# Designing a minibinder against elongation factor 1-beta

Our target is elongation factor 1-beta from a Thermoproteota archaeon.

Target sequence: MIGMARVLSLYRILVPPEVDLDAVKGAIPSALSEIGVQILEIEEAPLAFGVTAIRILLSAPEEEGVTDRIGEALSSIEGVSSVELERESRQG

Starting binder: NRRMEAHRQFYYAFRDARRGGEAENLEGRRELIRRARRYVREGLPGDPEGDEILEQLRRIEEQADSLSPEEFLRQMRRALQDLFKIALRKLLQ

This is the structural model for those sequences.
Amino acid sequence: MIGMARVLSLYRILVPPEVDLDAVKGAIPSALSEIGVQILEIEEAPLAFGVTAIRILLSAPEEEGVTDRIGEALSSIEGVSSVELERESRQG
Amino acid sequence: NRRMEAHRQFYYAFRDARRGGEAENLEGRRELIRRARRYVREGLPGDPEGDEILEQLRRIEEQADSLSPEEFLRQMRRALQDLFKIALRKLLQ
């Protein structure tokens, strides 16, 4: 098996009510563009008190530190108040 | 909710400082810290978790003239995100 392994990761980010949600959603692809990710799903749902949860399902190459790099990239989007890796599994 | 209002105030101050390039100089960094400390004190008076954020801000202030602008903003962003987590958790309990 040669160089084909990927990591499937489910991230949840929280966006508070004062933040432009569409701007955050629009920033996700560019924030992750330099990390060879495939964005498989993005779902948003109200959580509570005007806070929105966005769950992002990603496929990324299995490289040391890739999930930390993804977390940091998401955390750096203006208006993202929380980033959590909910699940992580090895593909292949 | 007083805690969520503190987060909102800190968020706007952080956003404006980042967009305005205020972290490029020491005065801008210290002004953001002063505002953040005020919001935390007003939003979490007498709260040990608020005191932890104030201590975090104190450590950033001690390093404010030696951090790069990017590192300064990263540490401030972490404090802002920690405030959010505390404020949201207390609303949900």

Every structure and outcome here, however believable, is computed rather than measured.

## Trial 1: Y11E and L92Q

We begin with two substitutions in the starting binder. Y11E, in helix 1, replaces a tyrosine lying against the target's E18, V19 and G79. L92Q, in helix 4, replaces a leucine resting on the target's F49.

The pair scores far below the template, our name for the best design so far, and no reliable bound arrangement emerges. Both substitutions trade packing surface for polar groups, so either could be responsible.

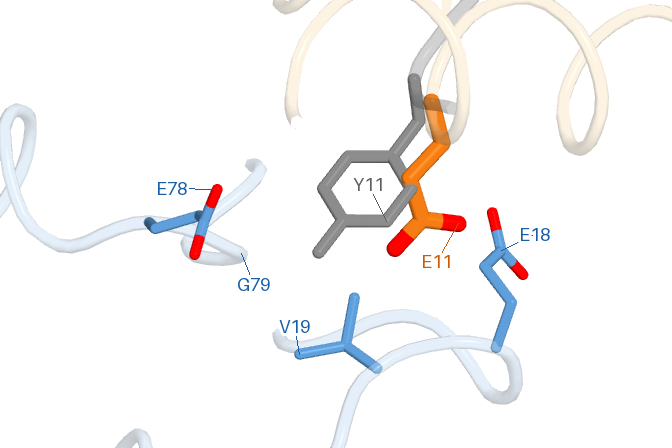
Y11E is overlaid on the earlier pose, with the old side chain gray, the new one orange, and target residues E18, V19, E78 and G79 blue. In every panel, a dashed line is a polar contact in that particular model; some don't hold up in repeat predictions, and the text doesn't count them.

## Trial 2: R18E

Further along helix 1, R18E reverses the charge of an arginine that only grazes the target's S76 and E78.

This scores far below the template, and the binder's placement becomes uncertain. Such light contacts hardly explain that. Perhaps the positive charge matters at a distance, given the acidic surface nearby.

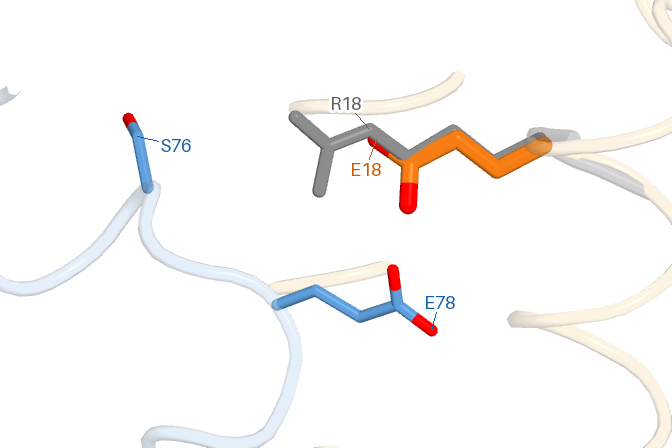
R18E is shown beside the target's S76 and E78.

## Trial 3: Y11D

Now we change the binder's Y11 alone. Y11D removes the ring that covers the target's E18, V19 and G79.

The variant scores far below the template and has no dependable pose. Aspartate is probably too short to replace the ring's packing, and it brings negative charge toward the target's E18.

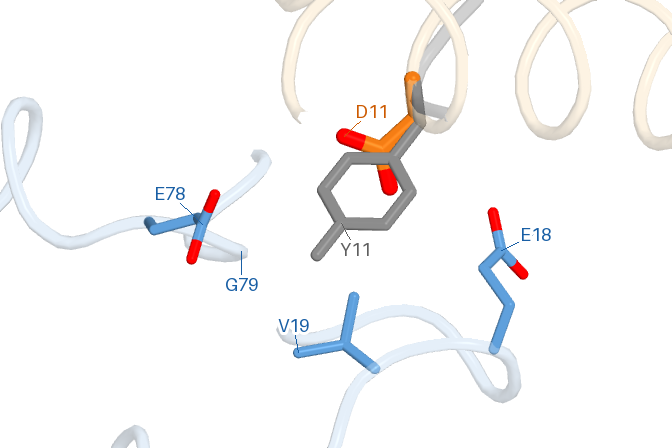
Y11D is laid onto the earlier pose among the target's E18, V19, E78 and G79.

## Trial 4: R18M

What about a neutral residue where the binder's R18 brushes the target's S76 and E78? R18M keeps a long, flexible side chain without the charge.

Methionine scores far below the template, with no convincing complex. Repulsion alone is therefore unlikely to explain the glutamate result, and arginine itself seems to contribute something.

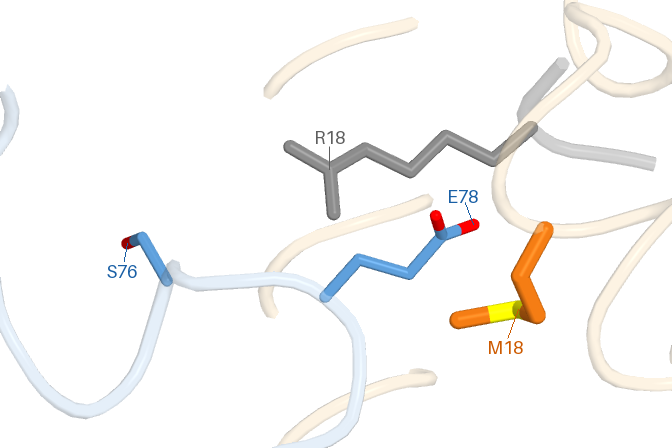
R18M is superimposed on the earlier pose near the target's S76 and E78.

## Trial 5: R8K and L88E

R8K alters a helix 1 arginine that leans on the target's E18. With it comes L88E in helix 4, where leucine sits at the fringe of the target's L14, L47, F49 and V51.

Together they score far below the template, leaving the docking unresolved. We might suspect L88E, since it puts a charge beside a hydrophobic patch while R8K conserves charge, but neither is tested alone.

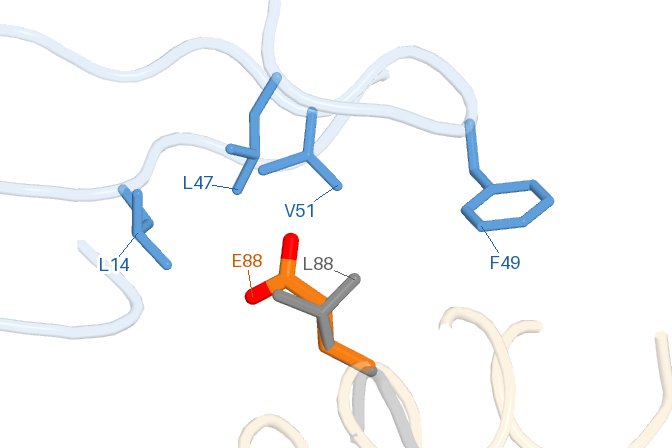
L88E, placed on the earlier pose, appears with the target's L14, L47, F49 and V51.

## Trial 6: H7L

The binder's H7, in helix 1, rests against the target's P16 and hydrogen bonds to its E18. H7L makes this side chain purely hydrophobic.

The result scores far below the template and cannot be placed with confidence. Leucine's side chain offers no hydrogen bond, which suggests that the site favors histidine's compact, polar ring.

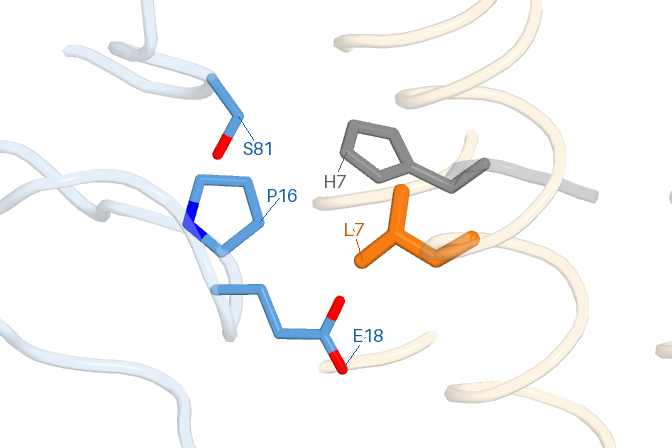
H7L is drawn with the target's P16, E18 and S81.

## Trial 7: R18V

We return to the binder's R18, at the edge of the target's S76 and E78. R18V introduces a short, branched side chain.

Valine also scores far below the template, without a trustworthy pose. It suits helices poorly, but methionine suits them well and also loses heavily. The common thread is the missing arginine, possibly its charge, although the direct contacts cannot establish this.

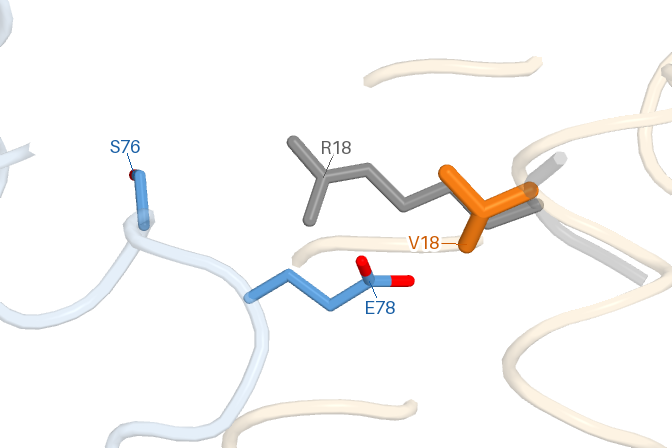
R18V is overlaid on the earlier pose beside the target's S76 and E78.

## Trial 8: R19E

Next door in helix 1, R19 forms a salt bridge with the target's E78. R19E reverses its charge.

The reversal scores far below the template. The new glutamate sits close to E78, so repulsion probably replaces attraction. Elsewhere, the binder's Y11 gains a hydrogen bond to that same target residue, while its R77 loses one to the target's S76.

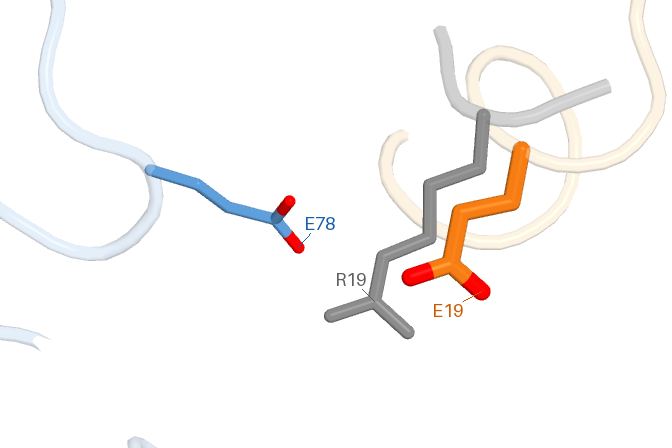
R19E appears with the target's E78.

## Trial 9: Q81H

In helix 4, Q81 hydrogen bonds to the target's backbone at S75 and V80 and to the S75 side chain, and it lies against the target's S81. Q81H exchanges its amide for a ring.

Histidine scores below the template. It retains the V80 bond and touches S75 and S81, but the hydrogen bonds to S75 disappear. Glutamine's flexible amide seems better shaped to reach all these partners at once.

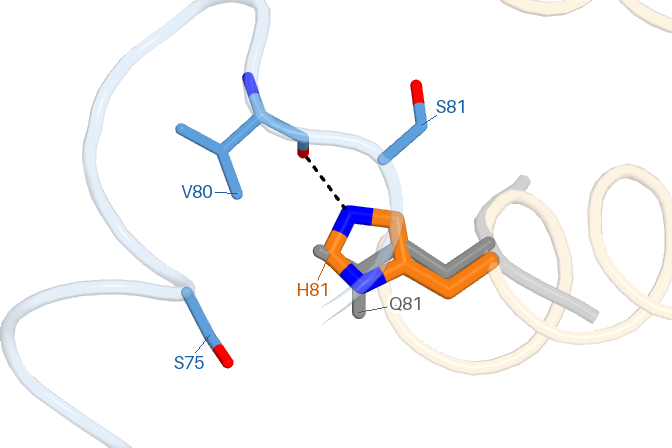
Q81H is shown with the target's S75, V80 and S81.

## Trial 10: R74K and L91A

Still working from the starting binder, we make two substitutions in helix 4. R74K changes an arginine that forms a salt bridge with the target's E72, and L91A trims a leucine that meets the target's F49.

This pair scores above the template, and both substitutions carry forward. A91 still contacts F49, K74 only skims E72, and the binder's R15 loses its packing against the target's E78. These contacts do not explain the gain. A smaller residue may sit more comfortably beside F49, but we cannot credit either substitution alone.

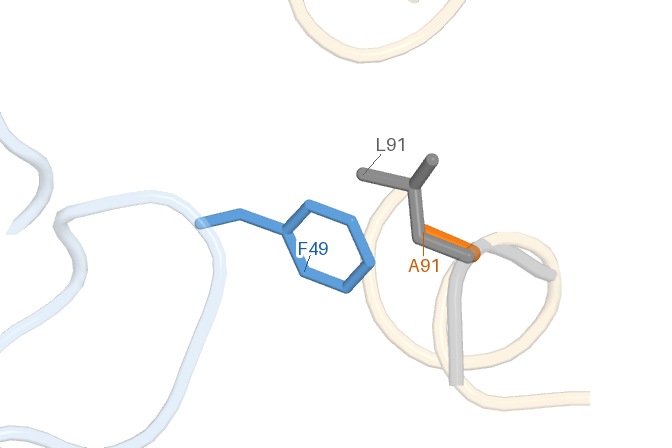
L91A is drawn next to the target's F49.

## Trial 11: R77Y

In the new template, R77 of helix 4 makes a salt bridge with the target's E72 and hydrogen bonds to the S75 backbone and to S76, which it also lies against. R77Y puts a neutral aromatic here.

Tyrosine scores far below the template. It bonds instead to the target's backbone at G79 and V80. The binder's F84 and K85 pick up contacts with the target's P16 and S82, respectively, while its R19 loses the salt bridge to E78. The interface appears to shift, and the new contacts probably cannot repay the lost charge pairs.

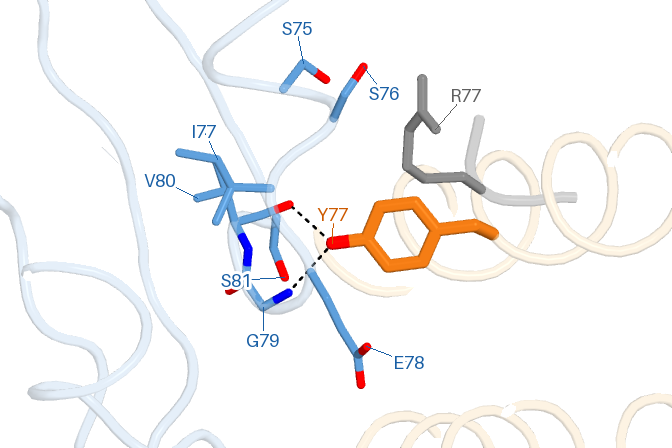
R77Y appears along the target's stretch from S75 to S81.

## Trial 12: H7Y

H7Y offers a larger ring where the binder's histidine touches the target's P16 and bonds to its E18.

It scores far below the template, and no clear binding mode is predicted. Tyrosine can both pack and hydrogen bond, so alongside the leucine result, this suggests that histidine's particular size and geometry matter.

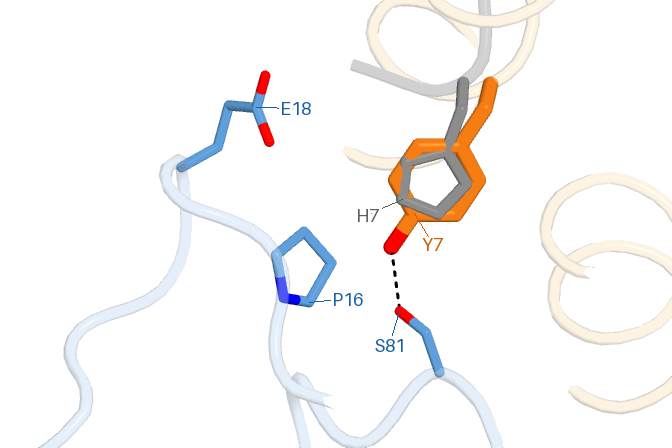
H7Y is shown near the target's P16, E18 and S81.

## Trial 13: L80R

The binder's L80, in helix 4, has no consistent contact with the target. L80R gives it a longer, positively charged side chain.

Arginine scores above the template and is kept, joining K74 and A91. R80 hydrogen bonds to the target's S81, as does the binder's H7 now. The binder's Y11 and R15 also regain packing against the target's G79 and E78, respectively. Reaching a new polar partner may help seat both helices.

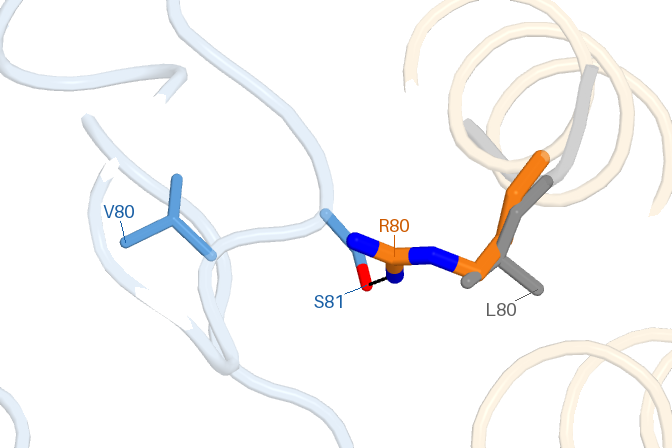
L80R is drawn with the target's V80 and S81.

## Trial 14: Y12F

Y12F removes the hydroxyl from a helix 1 tyrosine that lies against the target's E18.

The variant scores about level with the template, so we keep tyrosine. F12 makes the same contact, suggesting that the ring does the work and the hydroxyl adds little.

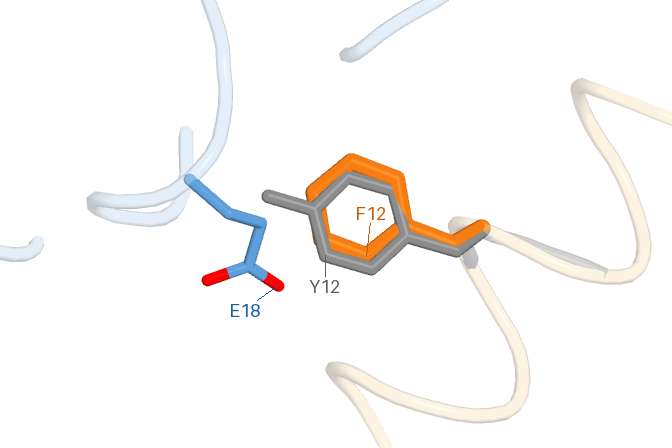
Y12F appears beside the target's E18.

## Trial 15: R78K

In the current template, R78 of helix 4 forms a salt bridge with the target's E72. R78K keeps the charge on a shorter side chain.

The two designs score about the same, and the template stands. K78 has no lasting target contact, so this bridge seems dispensable, perhaps because the binder's K74 and R77 also pair with E72.

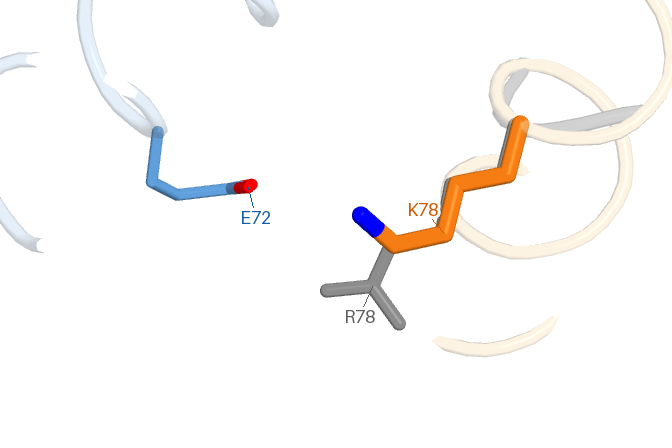
R78K is shown with the target's E72.

## Trial 16: Q81E and L92T

Q81E puts an acid in place of the binder's amide that bonds to the target's S75 and V80. L92T shortens the binder's leucine resting on the target's F49.

The combination scores far below the template. T92 still meets F49, but E81 only lies against the target's S81, with its hydrogen bonds gone. The binder's R77 loses its hold on E72 and S75, although its F84 and L88 gain contacts with the target's P16 and V51, respectively. A likely cause is that charged glutamate cannot donate hydrogen bonds to backbone carbonyls, though L92T may contribute.

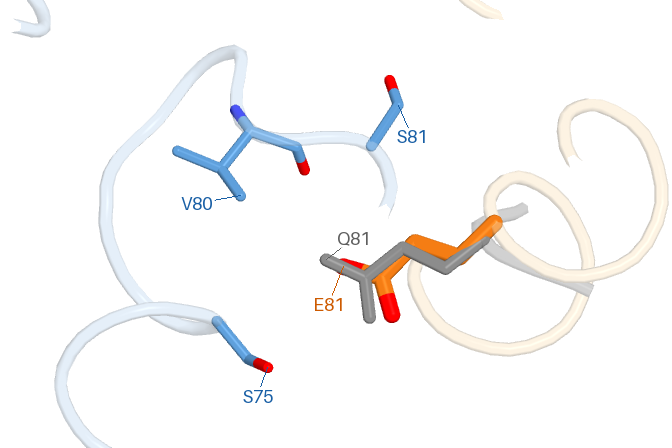
Q81E is drawn among the target's S75, V80 and S81.

## Trial 17: Y11R

How does a positive charge fare where the binder's Y11 covers the target's E18, V19 and G79?

Y11R scores below the template. R11 lies against E18 and forms a salt bridge with it, and the binder's R80 gains a bond to the target's V80 backbone. However, R11 misses V19 and G79, the binder's H7 loses P16 and E18, and its Y12 loses E18 too. As with the acidic replacements, the missing ring probably matters, and a salt bridge does not appear to compensate.

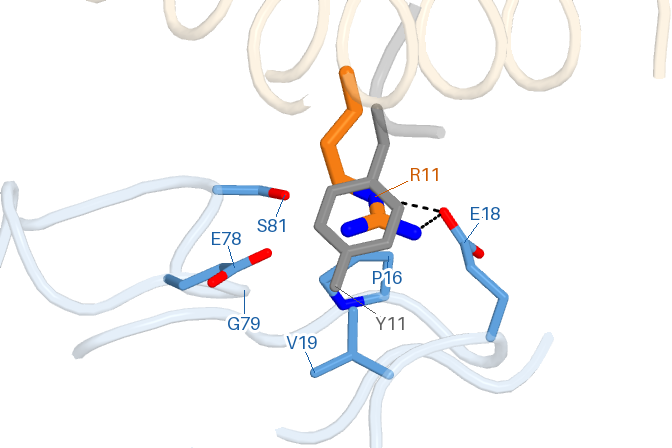
Y11R is shown with target residues including P16, E18, V19 and G79.

## Trial 18: M4F and K74S

M4F replaces a helix 1 methionine that just reaches the target's V51. K74S removes the helix 4 lysine that, in this template, forms a salt bridge with the target's E72.

The pair scores roughly even with the template and is not adopted. F4 settles against the target's F49, while S74 scarcely reaches E72. A gain may offset a loss, or neither substitution may matter much.

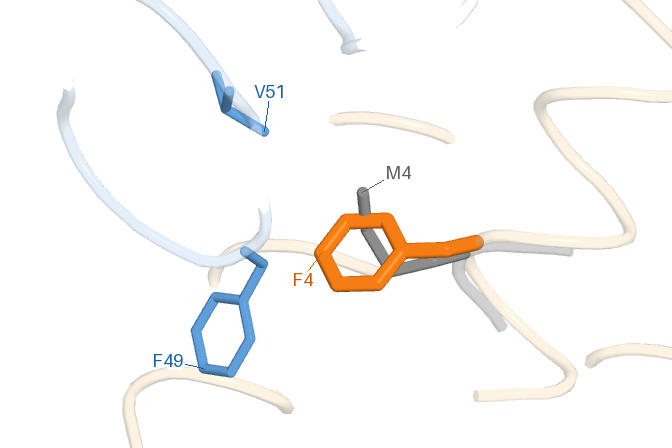
M4F appears with the target's F49 and V51.

## What this target wants

The best design comes from trial 13. It carries R74K, L80R and L91A, scores far above the starting binder, and has a confidently predicted interface.

Final sequence: NRRMEAHRQFYYAFRDARRGGEAENLEGRRELIRRARRYVREGLPGDPEGDEILEQLRRIEEQADSLSPEEFLKQMRRARQDLFKIALRKALQ

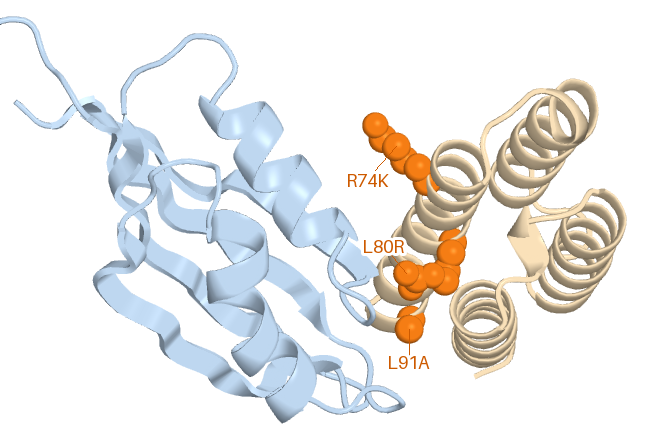
The final complex shows the target in pale blue, the binder in pale orange, and the side chains from R74K, L80R and L91A as orange spheres.

On the binder's helix 1, the predictions favor histidine at 7 and tyrosine at 11 against the target's loop residues P16, E18 and V19, with either tyrosine or phenylalanine at 12. They also favor arginines at 18 and 19 near the target's E78, even though R18 makes little direct contact.

On helix 4, they favor long hydrogen bond donors: R77 for the target's E72, S75 and S76, R80 for its S81, and Q81 for its S75 and V80. Positions 74 and 78 appear more tolerant. The binder's F84, never varied, covers the target's L14 and V51, while A91 and L92 meet its F49.

The predictions discourage acidic residues facing the target's glutamates and, less certainly, its backbone carbonyls or hydrophobic patch. They also discourage trading the rings at 7 and 11, or the hydrogen bond networks at 77 and 81, for side chains that make new contacts at the expense of established ones.